The binder, a nanobody, covers a patch of helix, strand and loops on the bacterial enzyme (4S)-4-hydroxy-5-phosphonooxypentane-2,3-dione isomerase. The structures and the direction of every change in binding are computed predictions, unconfirmed by measurement.

Target sequence: MYVTCVYVWVKPENVNDFIQASLENHNYSAKEPGNLRFDVLQSNNDPIQFLLYEAYDSLEAAAAHKQTPHYLRWKETVAPWMAKPREGIPYRALAPQIPLS

Starting nanobody: QVKLQESGGGLVQPGESLTLSCAVSVRLDDNIYLGWYRQAPGKQREMVASIFSASGTVYLDSVKGRFTVSRDNTKNTVKLQMNSLKPEDTAIYYCNALDLFRRGFATYWGQGTQVTVSS

This is the structural model for those sequences.
């Protein structure tokens, strides 16, 4: 299982725009072959902070995500809304054990 | 279908206050995000304030400390308290809802209410 946590900081005036764009990206990403999870999370402590939790069953599936039209559209769309650069950090999944499907 | 109806706009003097209200046609829960936008003549529509839950709000920098957004889920309303109004706040104010579904979302707009601050 290949997990990436993407930490996002959004300009306050663009938070609603970011939510809409990211929910659209989630809707398509959740249907990708090998996608296990694609969660869009907003911080309860600071509404401008988001976490994208991305889990794929293989490295190949995770790499294929970055070639999809919906990812490329999302990346271009949200770029001007970033308060600072996003941070994509890979993680080793220790728990839970998620069945491949 | 979500329907949004704004009220409370009007003509005021600089430094005065107004409260905008928006009636929402559906039960408000944690899956409906609400906010206020405004559009001045010849300008693009801009976010003024958004409320994502009881604890989560964001504001346009120029209104921060003067405007307060709130929601009442039992009355199906969202409000914008506008204090220390300036001529620059003159615009049509729109209520907005982002409704989250299990596998999608929808965005709804009110028809707007005029706020005019005399110069």
């Amino acid at each position: 299982m290949y997990v990436t946590c993407v930490y996002v900081w959004v300009k306050p005036e663009n938070v609603n725009d970011f939510i809409q764009a990211s929910l659209e990206n989630h809707n398509y990403s959740a249907k990708e072959p090998g996608n296990l999870r694609f969660d869009v999370l907003q911080s309860n402590n600071d509404p401008i902070q988001f976490l994208l939790y991305e889990a794929y069953d293989s490295l190949e599936a995770a790499a294929a995500h970055k070639q999809t039209p919906h990812y490329l559209r999302w990346k271009e769309t949200v770029a001007p809304w970033m308060a600072k650069p996003r941070e994509g950090i890979p993680y080793r999944a220790l728990a839970p054990q998620i069945p491949l499907s | 279908q979500v329907k949004l109806q704004e009220s409370g706009g009007g003509l005021v003097q600089p430094g005065e206050s107004l409260t905008l209200s928006c009636a929402v046609s559906v039960r408000l829960d944690d899956n409906i995000y609400l906010g206020w936008y405004r559009q001045a003549p010849g300008k693009q529509r801009e976010m003024v304030a958004s409320i994502f839950s009881a604890s989560g709000t964001v504001y346009l920098d120029s209104v921060k400390g003067r405007f307060t957004v709130s929601r009442d889920n039992t009355k199906n309303t969202v409000k914008l308290q506008m204090n220390s109004l300036k001529p620059e706040d003159t615009a049509i104010y729109y209520c907005n809802a982002l409704d989250l579904f299990r596998r999608g979302f929808a965005t709804y707009w009110g028809q707007g209410t005029q706020v005019t601050v005399s110069s």

Numbering runs sequentially along each chain, without an antibody scheme. Target helix residues N16, I19, Q20 and L23 meet the binder's CDR loops, and CDR2 also reaches target Q42 on a strand and P47 in a loop. Mutations are always in the binder, and each variant is compared with its parent, the best design so far.

## Variant 1

Q: Binder S50 hydrogen-bonds to target N16, Y59 grazes target P12, and F105 packs on target Q20, L23 and E24. What do S50R, Y59E and F105I do?

A: The variant ranks lower, with no reliable placement on the target. Arginine may crowd the serine's site, or isoleucine may cover less helix than a ring, but the effects cannot be separated.

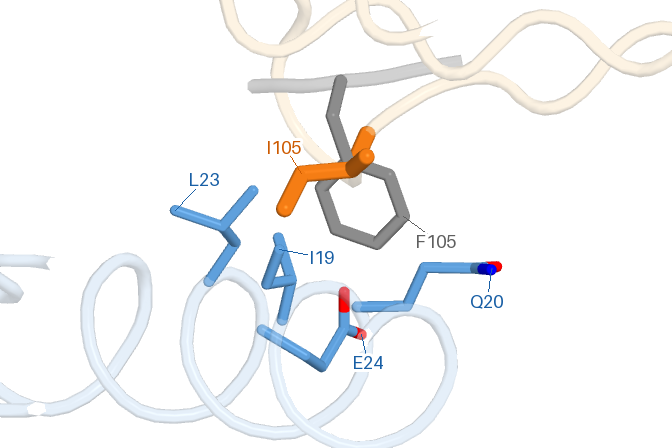
F105I overlaid on the parent's pose near target Q20, L23 and E24, with the old side chain gray, the new one orange and target residues blue. The close-ups each come from a single predicted structure, whose polar contacts are dashed; the text goes by what most predictions agree on, which may be fewer bonds.

## Variant 2

Q: In CDR2, F52 lies against target V15, N16, I19, Q42 and P47, and S55 brushes target N44. In CDR3, R103 skims target N27. How do F52Y, S55N and R103H fare?

A: They rank higher and give the new parent. Y52 keeps target V15, N16 and P47, gives up I19 and Q42, and hydrogen-bonds to N16. Binder N55 grazes target N45, while H103 has no lasting contact. Binder L98 gains target N16, and F105 loses target E24. A hydroxyl suits an asparagine amide, so Y52 is a plausible contributor, though it is not isolated here.

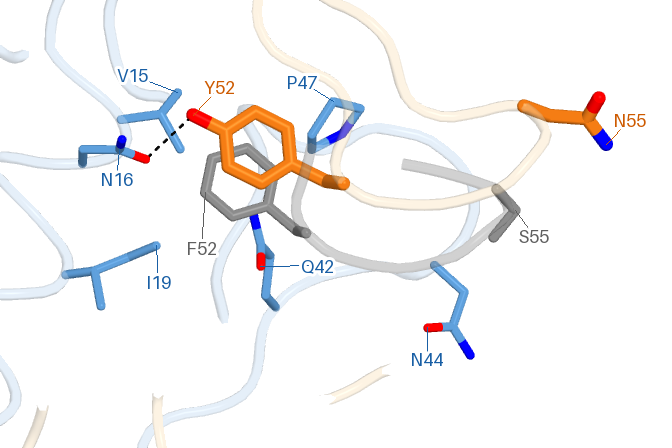
F52Y and S55N beside target V15, N16, N44 and P47.

## Variant 3

Q: Binder V58 rests on target P47. What follows from V58Y?

A: It is predicted to be very harmful, and no dependable pose emerges. The ring is probably too large for the space beside the proline.

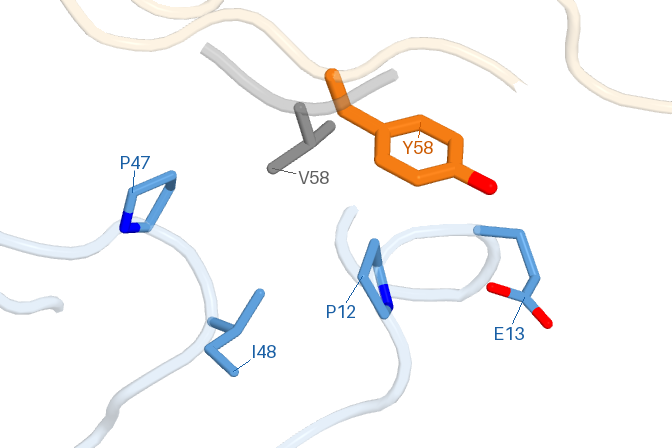
V58Y near target P12, P47 and I48.

## Variant 4

Q: In CDR1, Y33 packs on target I19 and Q42 and hydrogen-bonds to Q42. Binder F105 covers target Q20 and L23. What about Y33N with F105Y?

A: The variant ranks about level, so the parent stays. N33 hydrogen-bonds to target N16, while binder Y52 loses its own bond there. Y105 keeps its packing and adds a backbone hydrogen bond to target Q20 and a hydrogen bond to target N27. Gains and losses may cancel.

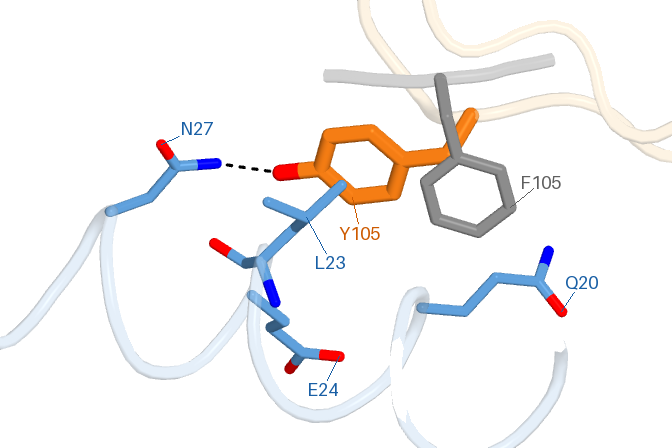
F105Y against target Q20, L23, E24 and N27.

## Variant 5

Q: Binder Y52 touches target V15 and P47 and bonds to N16, G56 grazes target P47, and F105 lies on target Q20 and L23. Where do Y52R, G56D and F105P rank?

A: Far lower, without a trustworthy pose. Two charges arrive near nonpolar surface, and proline removes a ring while constraining CDR3. Any of these could be responsible.

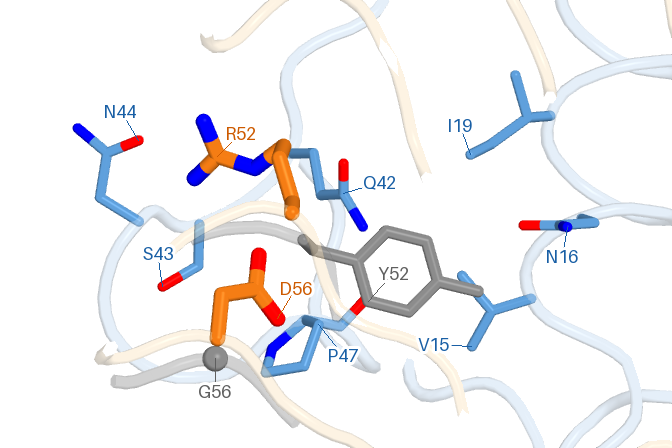
Y52R and G56D overlaid on the parent's pose near target V15, N16 and P47.

## Variant 6

Q: Binder V58 contacts target P47. How does V58M compare?

A: It ranks lower. M58 reaches target P12 as well as P47, and binder Y37 gains a hydrogen bond to target N16. These added contacts do not explain the decline, though compact valine may fit better than a longer, flexible chain.

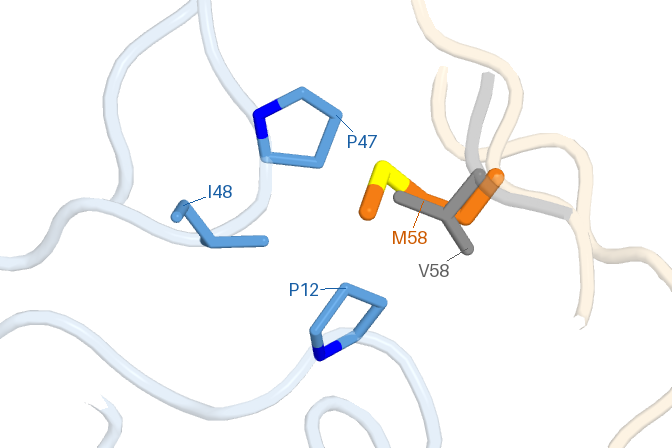
V58M beside target P12, P47 and I48.

## Variant 7

Q: Binder Y33 engages target I19 and Q42, and F105 engages target Q20 and L23. What is the effect of Y33R plus F105Y?

A: The pair is predicted to be very harmful and cannot be placed with confidence. F105Y was tolerated in variant 4, so suspicion falls on arginine, whose charge is a poor match for target I19.

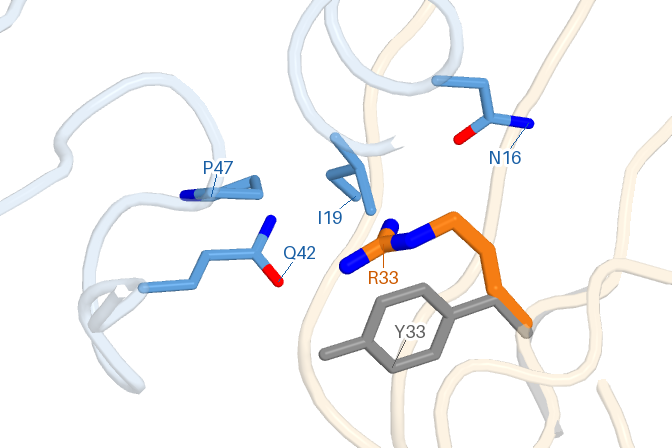
Y33R overlaid on the parent's pose near target N16, I19 and Q42.

## Variant 8

Q: Binder Y52 packs on target V15, N16 and P47 and hydrogen-bonds to N16. What does Y52R do alone?

A: It ranks far lower, with no settled pose. This mutation could by itself account for variant 5. Arginine can donate hydrogen bonds, but probably cannot replace a neutral ring against valine and proline.

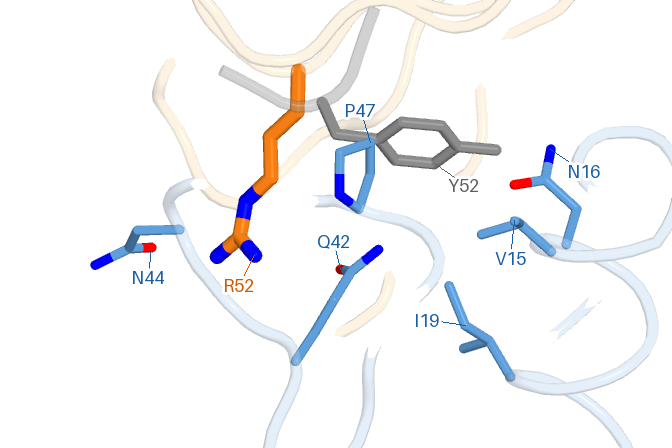
Y52R overlaid on the parent's pose near target V15, N16 and P47.

## Variant 9

Q: Binder Y52 meets target V15, N16 and P47, G104 has no regular contact, and F105 meets target Q20 and L23. How do Y52L, G104I and F105Y fare?

A: The variant ranks much lower, and its placement is uncertain. Leucine cannot supply tyrosine's hydrogen bond, and replacing glycine may restrict CDR3. Either could matter.

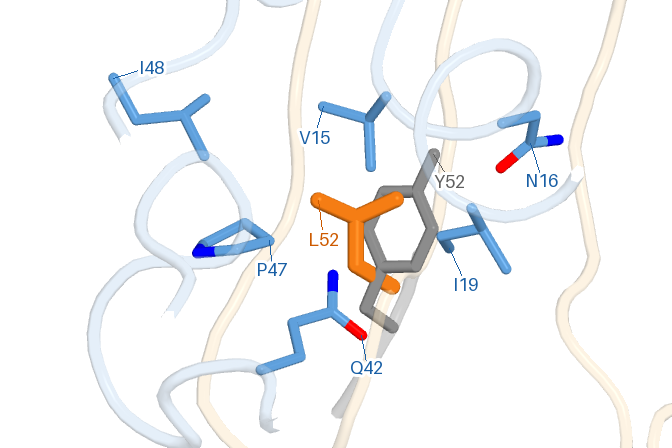
Y52L overlaid on the parent's pose near target V15, N16 and P47.

## Variant 10

Q: Binder I32 makes no steady target contact, while F105 packs on target Q20 and L23. What comes of I32L and F105Y?

A: They are predicted to be harmless but bring no gain, and the parent is kept. L32 stays off the interface, and Y105 packs on the same two residues. Either ring seems to suit this stretch of helix.

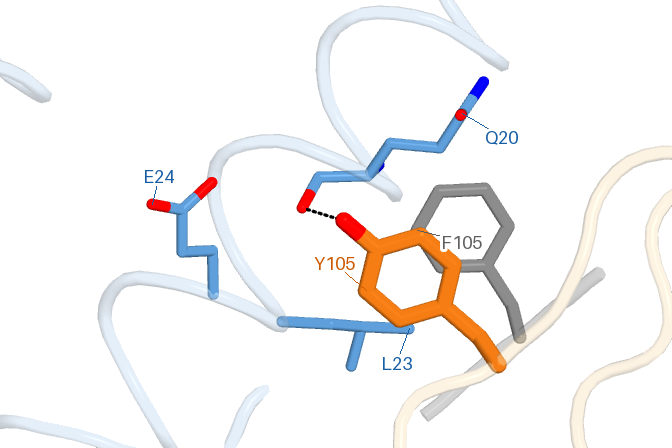
F105Y beside target Q20, L23 and E24.

## Variant 11

Q: Binder Y52 bonds to target N16, G104 has no stable partner, and F105 rests on target Q20 and L23. What do Y52F, G104R and F105I produce?

A: A far lower rank and no convincing pose. The variant loses a hydroxyl, a flexible glycine and a ring at once. F105I has now appeared in two lower-ranking variants, but never alone.

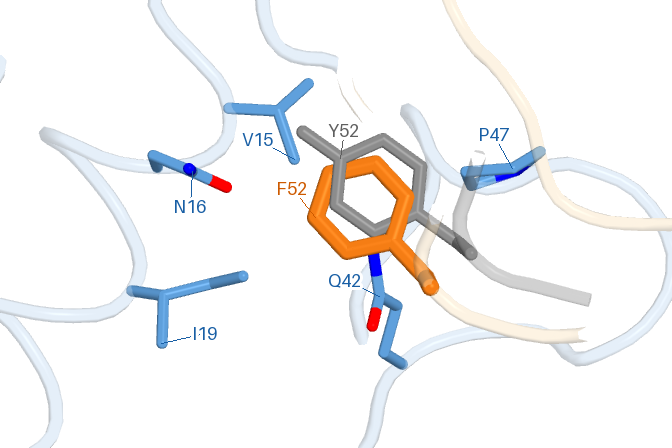
Y52F near target V15, N16, I19 and P47.

## Variant 12

Q: Binder Y52 contacts target V15, N16 and P47, S53 hydrogen-bonds to the backbone of target N44, and L98 packs on target N16 and I19. What about Y52R, S53T and L98P?

A: The combination is predicted to be very harmful, leaving the pose unresolved. Y52R does that alone, so little is learned about the other two mutations.

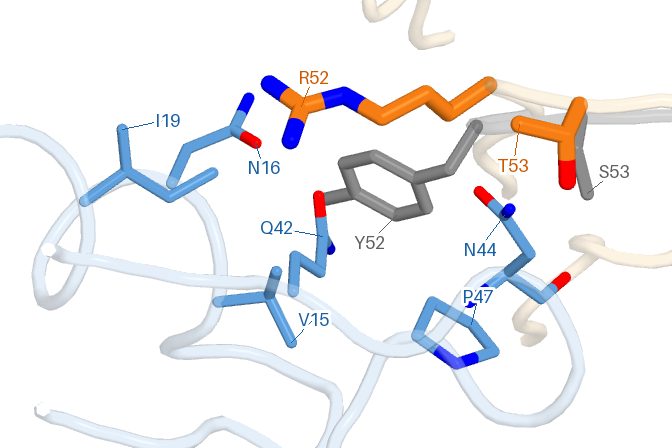
Y52R and S53T overlaid on the parent's pose near target N16, N44 and P47.

## Variant 13

Q: Binder Y52 hydrogen-bonds to target N16, and F105 packs on target Q20 and L23. Where does Y52F with F105Y rank?

A: Far below the parent, with no reliable pose. Since F105Y was tolerated in variants 4 and 10, the missing hydroxyl at position 52 is the likelier cause. Yet the starting design had a pose with F52, so the effect may depend on the surrounding sequence.

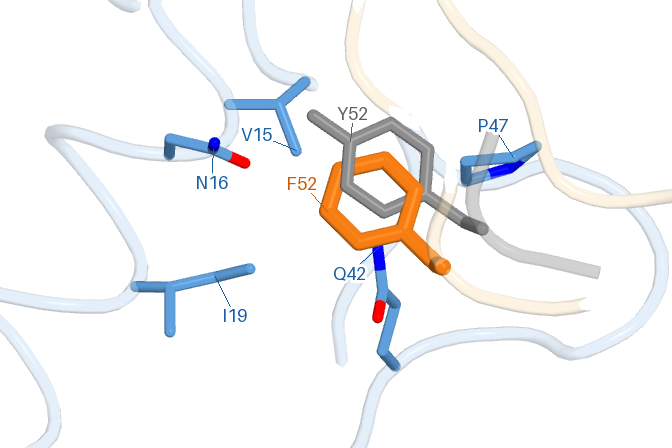
Y52F beside target V15, N16, Q42 and P47.

## Variant 14

Q: Binder Y52 lies against target V15, N16 and P47. What happens with Y52L by itself?

A: It is predicted to be very harmful, and no clear binding mode is found. Hydrophobicity is apparently not enough: the site seems to favor a flat ring with a polar tip.

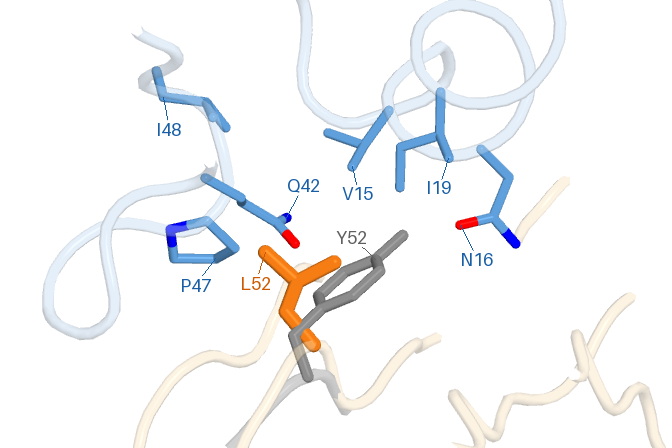
Y52L overlaid on the parent's pose near target V15, N16, P47 and I48.

## Variant 15

Q: Binder V58 packs on target P47. What does V58E do?

A: The variant ranks far lower and lacks a credible pose. Glutamate would put a charge against proline and near target D46, which may repel it. All three replacements tried here are also larger than valine.

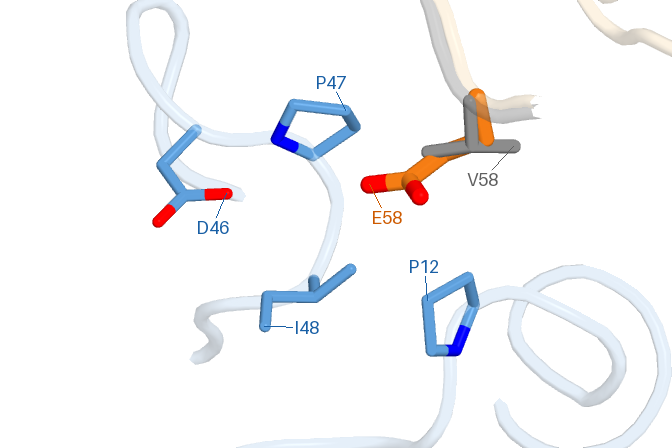
V58E overlaid on the parent's pose near target D46, P47 and I48.

## Variant 16

Q: Binder H103 has no persistent target contact. What is the effect of H103G?

A: It is predicted to be helpful and is carried forward. G103 makes no steady contact either, but binder F105 gains a backbone hydrogen bond to target Q20. Glycine's freedom may let CDR3 settle against the helix.

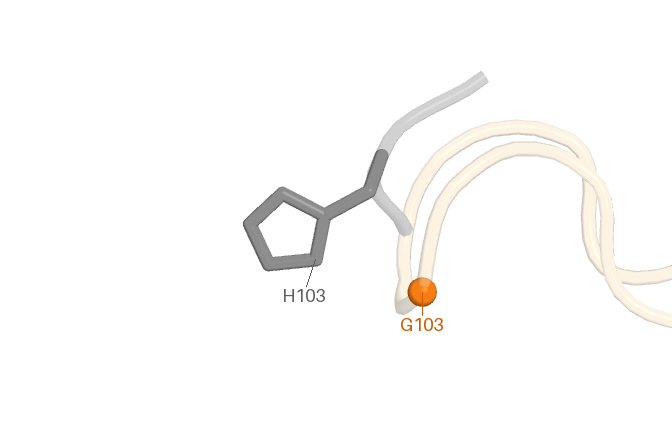
H103G with the old binder overlaid on the new pose and no target residue close enough to draw.

## Variant 17

Q: Binder A54 has no steady contact, and G56 only brushes target N44 and P47. How do A54L and G56A fare?

A: The variant ranks higher and becomes the parent. L54 packs on target N44, and A56 on target P47. Binder S53 gains a hydrogen bond to target N44, while Y52 stops packing on target N16 but keeps its hydrogen bond. The added nonpolar bulk probably fills gaps along the target loop, though neither mutation is tested alone.

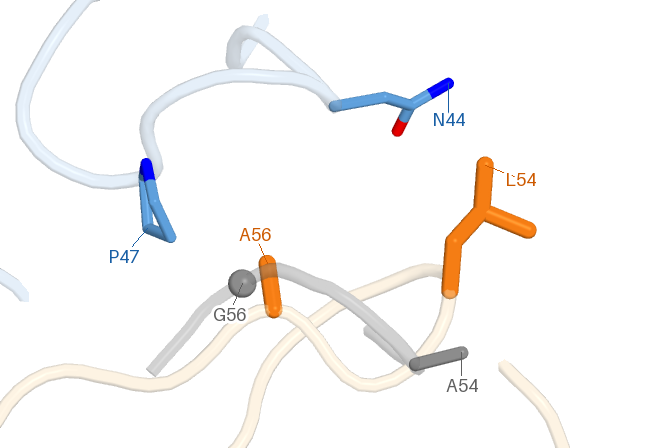
A54L and G56A beside target N44 and P47.

## Variant 18

Q: Binder A56 sits on target P47, and L98 packs on target N16, I19 and Q20. What follows from A56T and L98P?

A: They rank much lower, with no dependable placement. Proline would shorten leucine's reach and could distort CDR3, while branched threonine may crowd target P47. The blame cannot be divided.

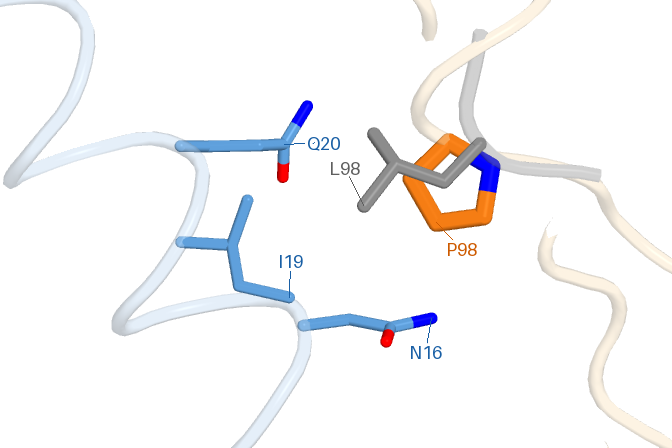
L98P overlaid on the parent's pose near target N16, I19 and Q20.

## Variant 19

Q: Binder Y33 packs on target I19 and bonds to Q42, Y52 packs on target V15 and P47 and bonds to N16, and N96 also bonds to target N16. What do Y33R, Y52P and N96T do?

A: They are predicted to be very harmful, and no pose is well supported. Two rings go and both hydrogen bonds to target N16 are put at risk, so several causes are plausible.

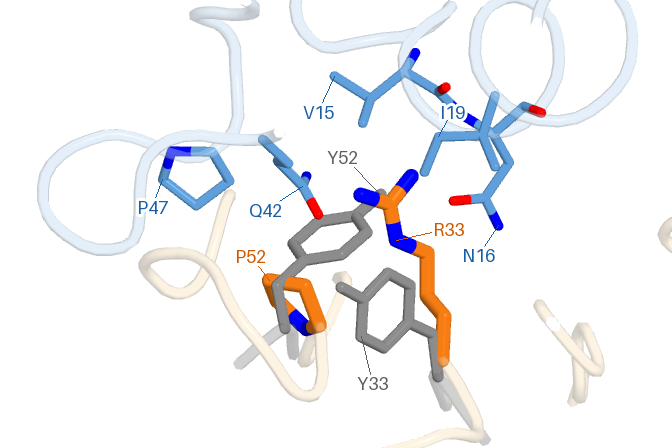
Y52P and Y33R overlaid on the parent's pose near target N16, I19, Q42 and P47.

## What the target favors

The best design is variant 17, which differs from the start by F52Y, A54L, S55N, G56A and R103G. It ranks far higher than the start, and its interface is predicted with moderate confidence.

Final sequence: QVKLQESGGGLVQPGESLTLSCAVSVRLDDNIYLGWYRQAPGKQREMVASIYSLNATVYLDSVKGRFTVSRDNTKNTVKLQMNSLKPEDTAIYYCNALDLFRGGFATYWGQGTQVTVSS

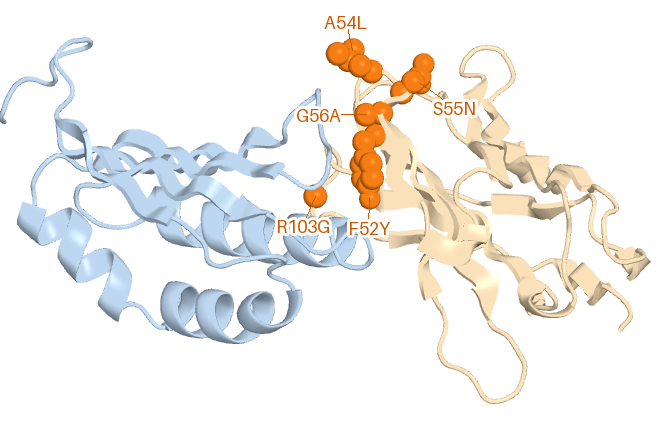
The whole final complex, with the target pale blue, the binder pale orange and side chains that differ from the start as orange spheres.

The predictions favor tyrosine at binder position 52, packed on target V15 and P47 and hydrogen-bonded to N16, a residue that binder N96 also bonds to. Around the target loop they favor close-fitting, uncharged side chains: binder S53 and L54 at target N44, and A56 and V58 at target P47.

Along the helix, the modelled interface rests on binder L98 against target N16, I19 and Q20, and on a phenylalanine or tyrosine at 105 against target Q20 and L23. Glycine is favored at nearby 103. Binder Y33 bridges target I19 and Q42, although asparagine is tolerated there alongside F105Y. Binder M47, on target P12 and E13, and T107, bonded to target Q20, contribute contacts but are untested.

The clearest things to avoid are arginine or leucine at binder position 52 and larger or charged side chains at 58. Arginine at 33, a return to phenylalanine at 52, isoleucine at 105, replacements for G104 and prolines at contact positions also appear disfavored, but that evidence comes only from combined mutations.